The surface covered by the binder consisted of a strand, the helix that followed it and a short stretch of a neighbouring helix, with charged and hydrophobic side chains lying close together. It belonged to a WYL domain-containing protein from Paenibacillaceae, and the binder was a nanobody.

Target sequence: MSKKKIAEQLGKQEESINLVVELGPKAIAQFKKYHPLKMTISYTNPYQTTAILKTFLNVHHPDELTEITNWLLFLGADIKVREIPKEVVEELQDRVEVLGNK

Starting nanobody: QVQLQESGGGLVAAGGSLRLSCAASGNVSSILAMGWYRQAPGKERELVASINLADRTNYADSVKGRFTISRDNAKNTVYLAMASLKPEDTAVYYCAAATYFTLASLNSLLGNFDYWGQGTQVTVSS

In silico complex, binder last:
Amino acid sequence: MSKKKIAEQLGKQEESINLVVELGPKAIAQFKKYHPLKMTISYTNPYQTTAILKTFLNVHHPDELTEITNWLLFLGADIKVREIPKEVVEELQDRVEVLGNK
Amino acid sequence: QVQLQESGGGLVAAGGSLRLSCAASGNVSSILAMGWYRQAPGKERELVASINLADRTNYADSVKGRFTISRDNAKNTVYLAMASLKPEDTAVYYCAAATYFTLASLNSLLGNFDYWGQGTQVTVSS
């Protein structure tokens, strides 16, 4: 029972990680003010000037896809995206094309 | 760490065709985009074609309609099919891979290319 419960929880979170983002100091400050999902960051140095966000994004939930896409655009240039679902890349590129040049 | 190995270059007559291949190895799961650049003697290196993990492609204006980039995920290999070759296409062709995006590189559709192959020579005779 507890073993099955633990495996279920780990499977949902750890095995399904599909978004990995490195945050600089400005992005960390913005993350603390607002972030759309129940996400956490792990600092990569003792001065807390860089961090890594790792999370599962359910790309089949349109609201989650939209919220993450908007949030990534809001964070701007102070992030490096290391792992990202292709559906989020598609949405980002579609939005950039609409806003900038078709 | 990502390693890139090009192949398929050579000498070809104008109007001819070649297919370049770029096999990726090492930490291939970190690759978010791949592309081909070329550099002719005395010229700046220029983007020829790129493809990202969502299969969005980008081509230099000078090669549109003649070159096609494609990907085989099972082999971690990217191809550049080159047709209707012109002497102006003579260059060293470099495979490149991006292992991260910034928002700026997503806007440009290029990625931040941080790994490069050694290059393969393509020579188009008139």

All structures and outcomes below were predicted by a structural model, and none was verified by measurement. Residues are numbered sequentially along each chain, without an antibody numbering scheme.

At the start, the binder's Leu32 in CDR1 and Tyr100 and Phe101 in CDR3 met the target strand from Lys80 to Arg82. CDR2 lay along the following helix, where binder Arg56 formed a salt bridge with target Asp94, and the middle of CDR3 reached both helices. Each mutant was made from the best design so far, called the working design, and compared with it.

Tyr100Gln, in CDR3, was predicted to reduce affinity relative to the starting design. The tyrosine had rested against target Lys80 and Arg82, whereas with glutamine the model could not place the binder reliably. A broad ring probably suited these long side chains better than a flexible amide did.

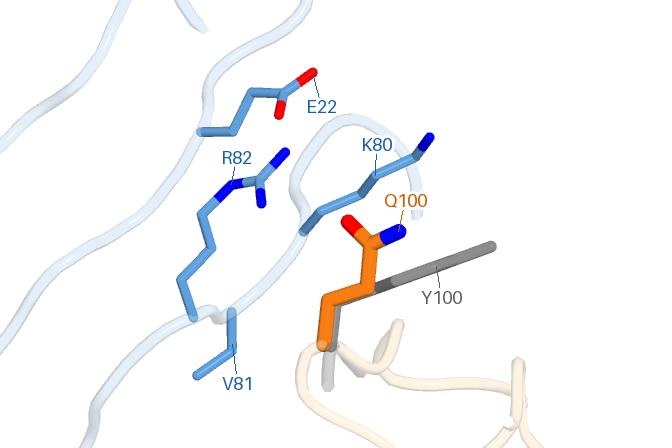
Tyr100Gln beside target Glu22, Lys80, Val81 and Arg82, with the old side chain in gray, the new one in orange and target residues in blue. These views use one predicted model apiece and draw its polar contacts as dashes; only those that persist from model to model count as bonds in the text.

Swapping in Leu110Val, in CDR3, left an about equally good binder in the prediction. Neither side chain kept a steady hold on the target. Binder Leu106 gained packing against target Gln93 without evident benefit, and the replacement was not kept.

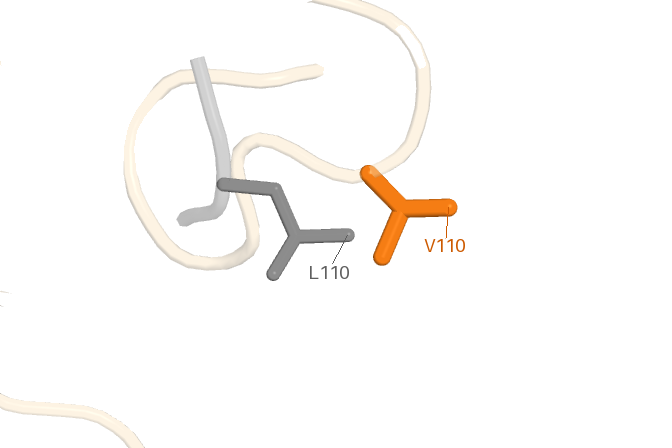
Leu110Val, with the old binder laid onto the new pose and no target residue near enough to draw.

In CDR2, Leu53Glu lowered predicted binding. Leucine had packed against target Lys86 and Val89, while glutamate only grazed Ile84 and Lys86. No salt bridge to the lysine appeared, so the mutant seemed to surrender hydrophobic contact for little in return.

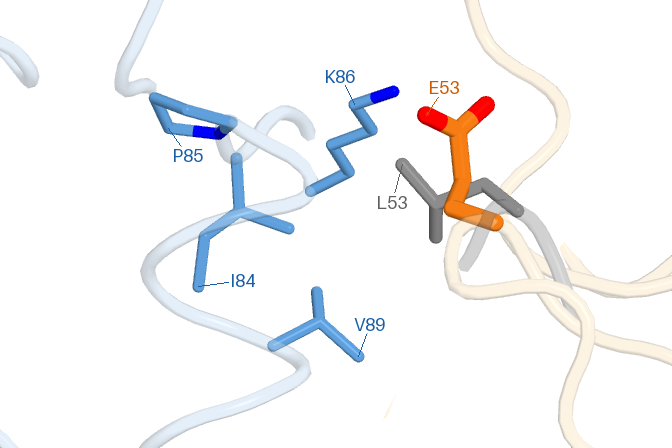
Leu53Glu with target Ile84, Pro85, Lys86 and Val89.

With Leu32Ala in CDR1, the nanobody was expected to bind less well. Leucine had leaned on target Arg82, and the mutant had no dependable docking arrangement. A methyl group was probably too short to support the arginine.

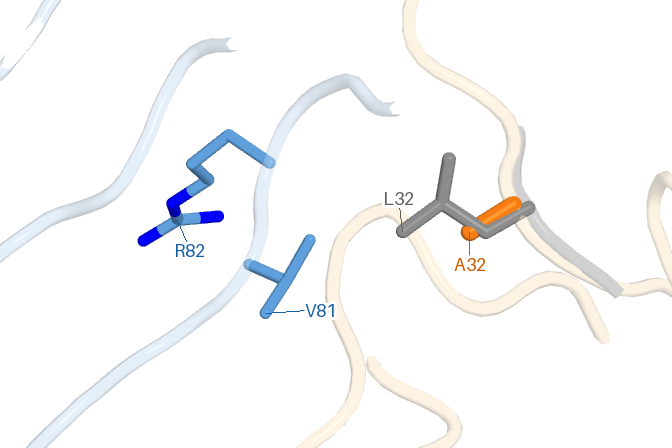
Leu32Ala with target Val81 and Arg82.

Thr99Val, in CDR3, was predicted to preserve the affinity of the working design. Threonine and valine are similar in shape, and both merely brushed target Val81 and Arg82. The hydroxyl apparently contributed little, but removing it brought no advantage, so threonine stayed.

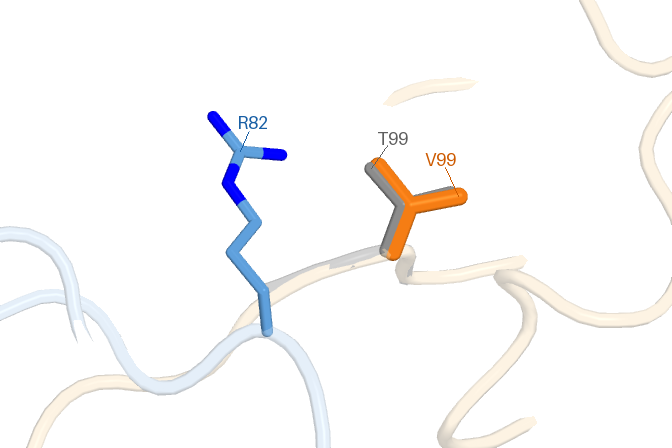
Thr99Val beside target Arg82.

Introducing Phe101His in CDR3 gave a far weaker binder in the model. The backbone of Phe101 had formed a hydrogen bond with that of target Val81, but the mutant could not be positioned with confidence. Histidine has the same backbone groups, which suggested that the larger, less polar phenyl ring helped hold them in place.

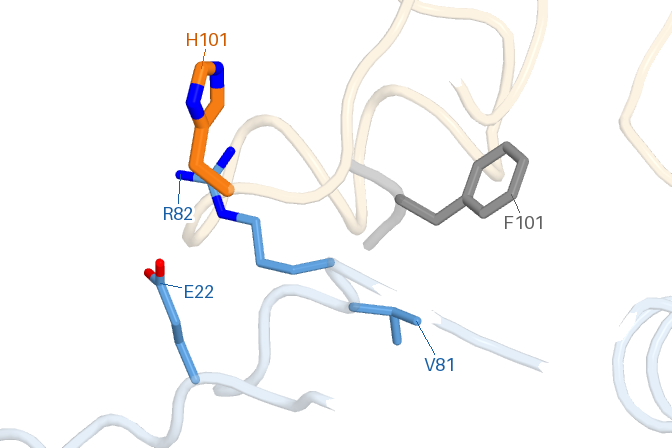
Phe101His laid onto the earlier design's pose, with target Glu22, Val81 and Arg82.

At CDR3 position 99, Thr99Asp raised predicted binding. Where threonine had hardly reached the strand, aspartate formed a salt bridge with target Arg82. Binder Leu106 also gained packing on target Gln93, but that contact had appeared with Leu110Val to no advantage. Since valine at 99 had also changed little, the charge pair was the likelier cause. This mutant became the working design.

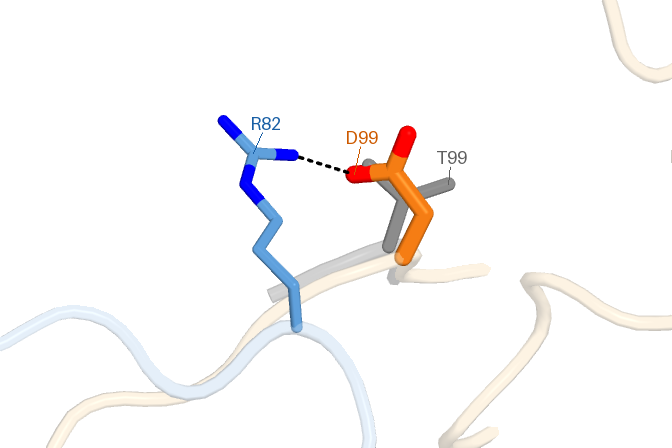
Thr99Asp beside target Arg82.

With Leu106Asp in CDR3, the nanobody was expected to bind worse. Leucine had packed against target Leu92 and Gln93, and its backbone had hydrogen-bonded to Gln93. Aspartate made no lasting contact, and the binder shifted, its Leu103 moving from target Leu73 to Leu72. The cost of stripping water from a carboxylate probably made it a poor match for this hydrophobic patch.

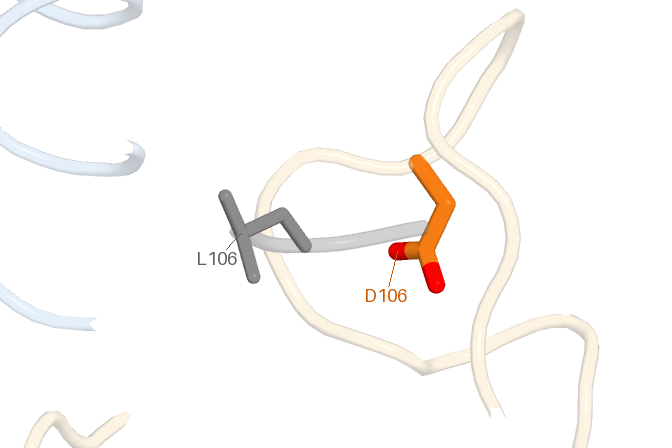
Leu106Asp, with the old binder laid onto the new pose and no target residue within drawing range.

Phe101Asn was predicted to reduce affinity sharply. In the working design, this CDR3 phenylalanine packed against target Val81, Ile84 and Val89 as well as making its backbone hydrogen bond. Asparagine yielded no trustworthy complex. As with histidine, a polar side chain seemed unable to stand in for the ring among nonpolar neighbours.

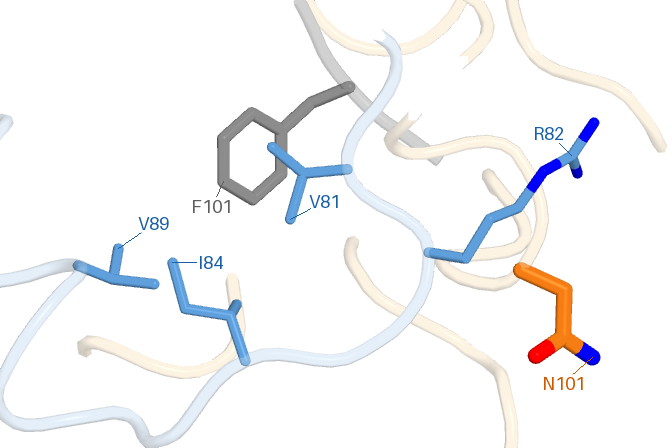
Phe101Asn laid onto the earlier design's pose, with target Val81, Arg82, Ile84 and Val89.

Swapping in Asp99Tyr left a much weaker binder by prediction. It removed the CDR3 carboxylate that had paired with target Arg82, and the binder's placement became uncertain. Uncharged threonine and valine had both been accommodated here, so the bulk of tyrosine probably added to the cost of losing the charge.

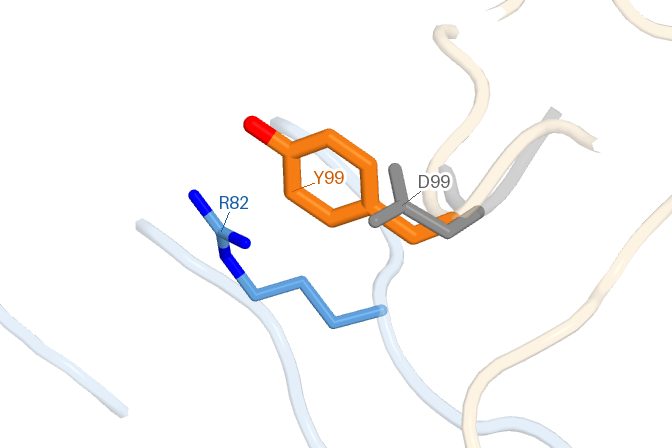
Asp99Tyr beside target Arg82.

In CDR1, Leu32Met raised computed binding. Methionine retained leucine's packing on target Arg82 and also reached Glu83. Its longer, unbranched chain may have lain more easily along the strand, a reading consistent with the loss seen for short alanine. Met32 joined Asp99 in the working design.

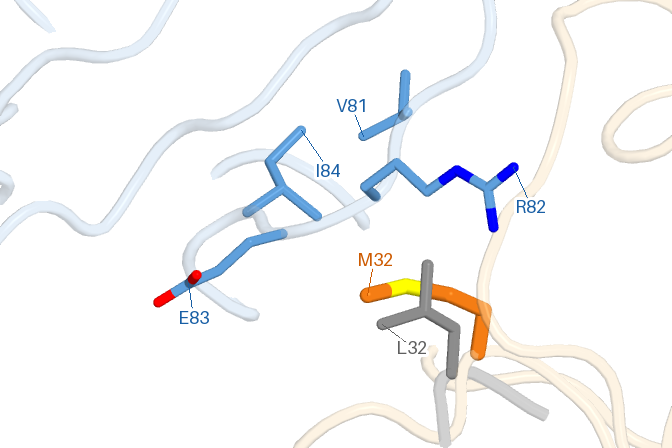
Leu32Met with target Val81, Arg82, Glu83 and Ile84.

With Ala54Gly in CDR2, binding was expected to weaken. Alanine had fitted against Val89, Glu90 and Gln93 on the target helix, whereas glycine only skimmed Val89 and Gln93. Even one methyl group seemed to supply useful packing, and glycine may also have loosened the loop.

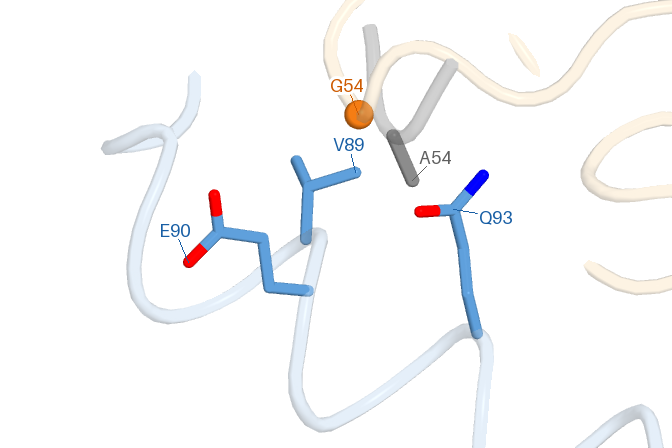
Ala54Gly with target Val89, Glu90 and Gln93.

Leu53Phe, also in CDR2, was predicted to reduce affinity. In the working design leucine packed on target Val89, and phenylalanine extended this to Ile84 and Lys86. The contacts therefore did not explain the loss, a reminder that touching more residues need not mean a better fit.

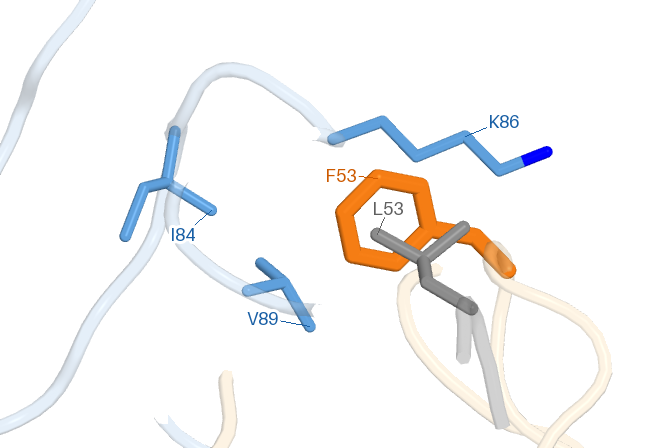
Leu53Phe with target Ile84, Lys86 and Val89.

Putting Leu103Val into CDR3 produced a far weaker binder in the model. Leucine had nestled against target Leu73 and Gly76. Valine made only glancing contact with these and with Leu72, Ile79 and Val96. A glycine leaves room on a surface for a partner's side chain, and valine, one carbon shorter than leucine, probably could not reach far enough to fill it.

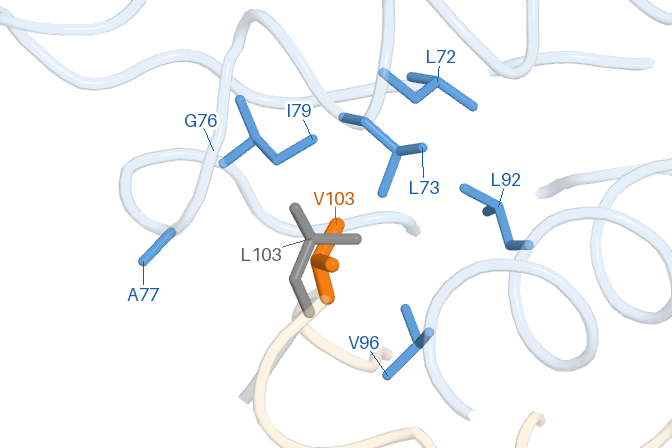
Leu103Val with target Leu72, Leu73, Gly76, Ala77, Ile79, Leu92 and Val96.

Further along CDR3, Asn107Gln raised predicted binding. Both amide side chains packed on target Val96, but with glutamine present, binder Leu106 did so too. The extra methylene may have let this part of the loop settle more snugly against the helix. The replacement was carried into the working design.

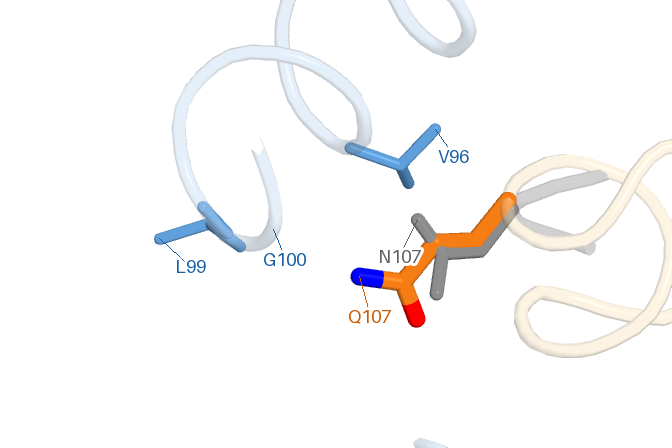
Asn107Gln with target Val96, Leu99 and Gly100.

With Tyr100Glu in CDR3, the nanobody was expected to bind far worse. The ring had lain against target Lys80 and Arg82, and without it no well-defined complex emerged, even though glutamate complemented their charge. Together with the glutamine mutant, this suggested that the position depended on broad packing that a negative charge could not replace.

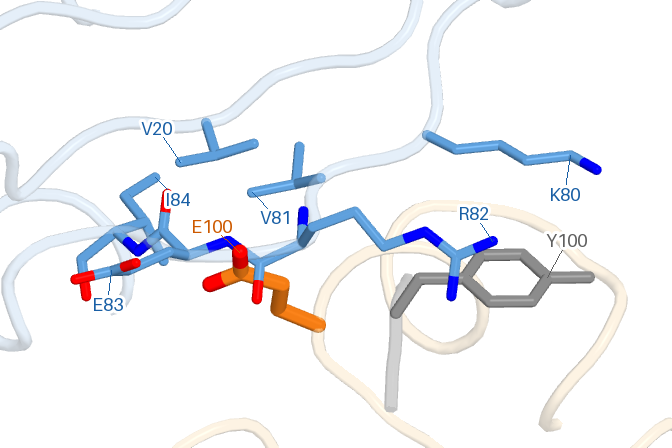
Tyr100Glu laid onto the earlier design's pose, with target Val20 and Lys80 through Ile84.

Phe101Asp, next door in CDR3, was predicted to reduce affinity greatly. Phenylalanine by now contacted target Val81, Ile84, Val89 and Leu92 and retained its backbone bond to Val81. With aspartate, the model found no convincing placement. A small, charged group presumably suited this hydrophobic cluster no better than histidine or asparagine had.

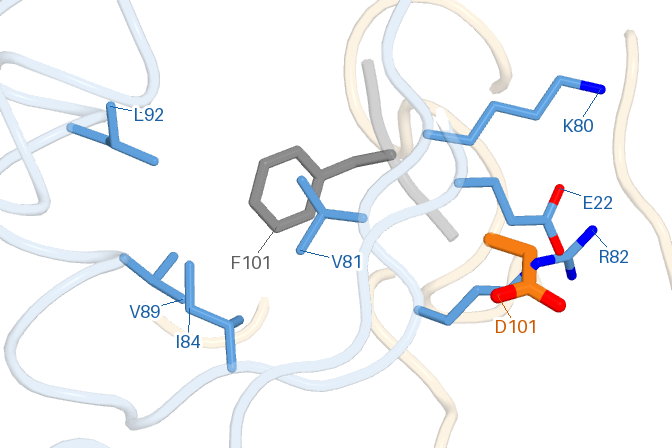
Phe101Asp laid onto the earlier design's pose, with target residues including Val81, Ile84, Val89 and Leu92.

Swapping in Ser30Ala, in CDR1, left a binder of about the same predicted strength. Both residues made only marginal contact with target Arg82, so the hydroxyl seemed to matter little at this edge of the interface. Serine was retained.

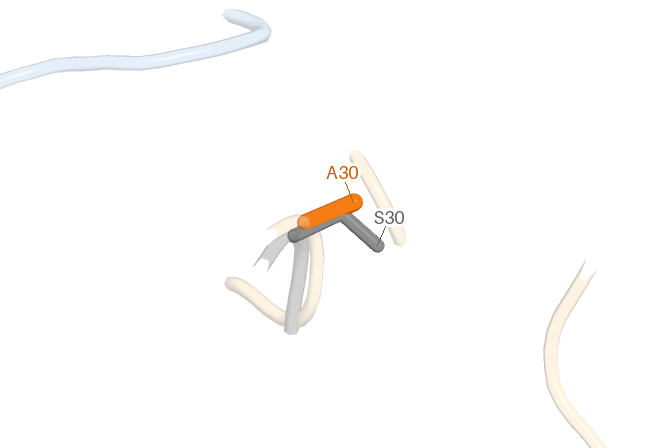
Ser30Ala, with no target residue close enough to be shown.

The best design overall was Leu32Met + Thr99Asp + Asn107Gln. It was predicted to bind far better than the starting nanobody, and its interface was modelled with confidence.

Final nanobody: QVQLQESGGGLVAAGGSLRLSCAASGNVSSIMAMGWYRQAPGKERELVASINLADRTNYADSVKGRFTISRDNAKNTVYLAMASLKPEDTAVYYCAAADYFTLASLQSLLGNFDYWGQGTQVTVSS

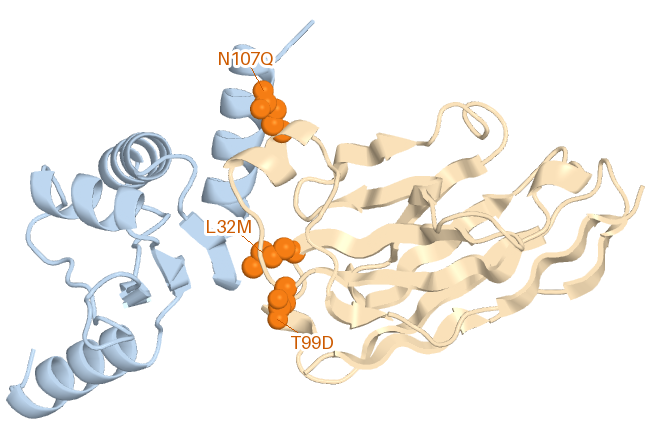
The whole final complex, with the target in pale blue, the binder in pale orange and the side chains that differ from the start as orange spheres.

Taken together, the predictions favored a binder that covered the target's hydrophobic patch with large nonpolar side chains from CDR3. Binder Phe101 sat among target Val81, Ile84, Val89 and Leu92 while bonding to the strand through its backbone. Binder Leu103 reached target Leu73 and Gly76, and binder Leu106 lay against target Leu92, Gln93 and Val96. Beside it, at 107, glutamine was preferred to the shorter asparagine.

Around target Arg82, the model favored a different kind of side chain at each binder position: a small acid at 99 for the salt bridge, an aromatic ring at 100 and a long, flexible hydrophobic chain at 32. The final complex retained the packing of Met32 on the arginine, though not its contact with target Glu83. Along the target helix, CDR2 did best with leucine at 53 and alanine at 54. Binder Asn52 hydrogen-bonded to target Gln93, and binder Arg56 paired with target Asp94 and Glu97, although no replacement tested either position.

The changes to avoid, according to the predictions, were polar or charged residues at binder position 101, acids at 53 and 106, loss of the ring at 100, shorter side chains at 32, 54 and 103, and bulky rings at 53 and 99. Conservative replacements at the peripheral positions 30 and 110 made little difference. An added negative charge was favored only where it formed a salt bridge without sacrificing existing packing.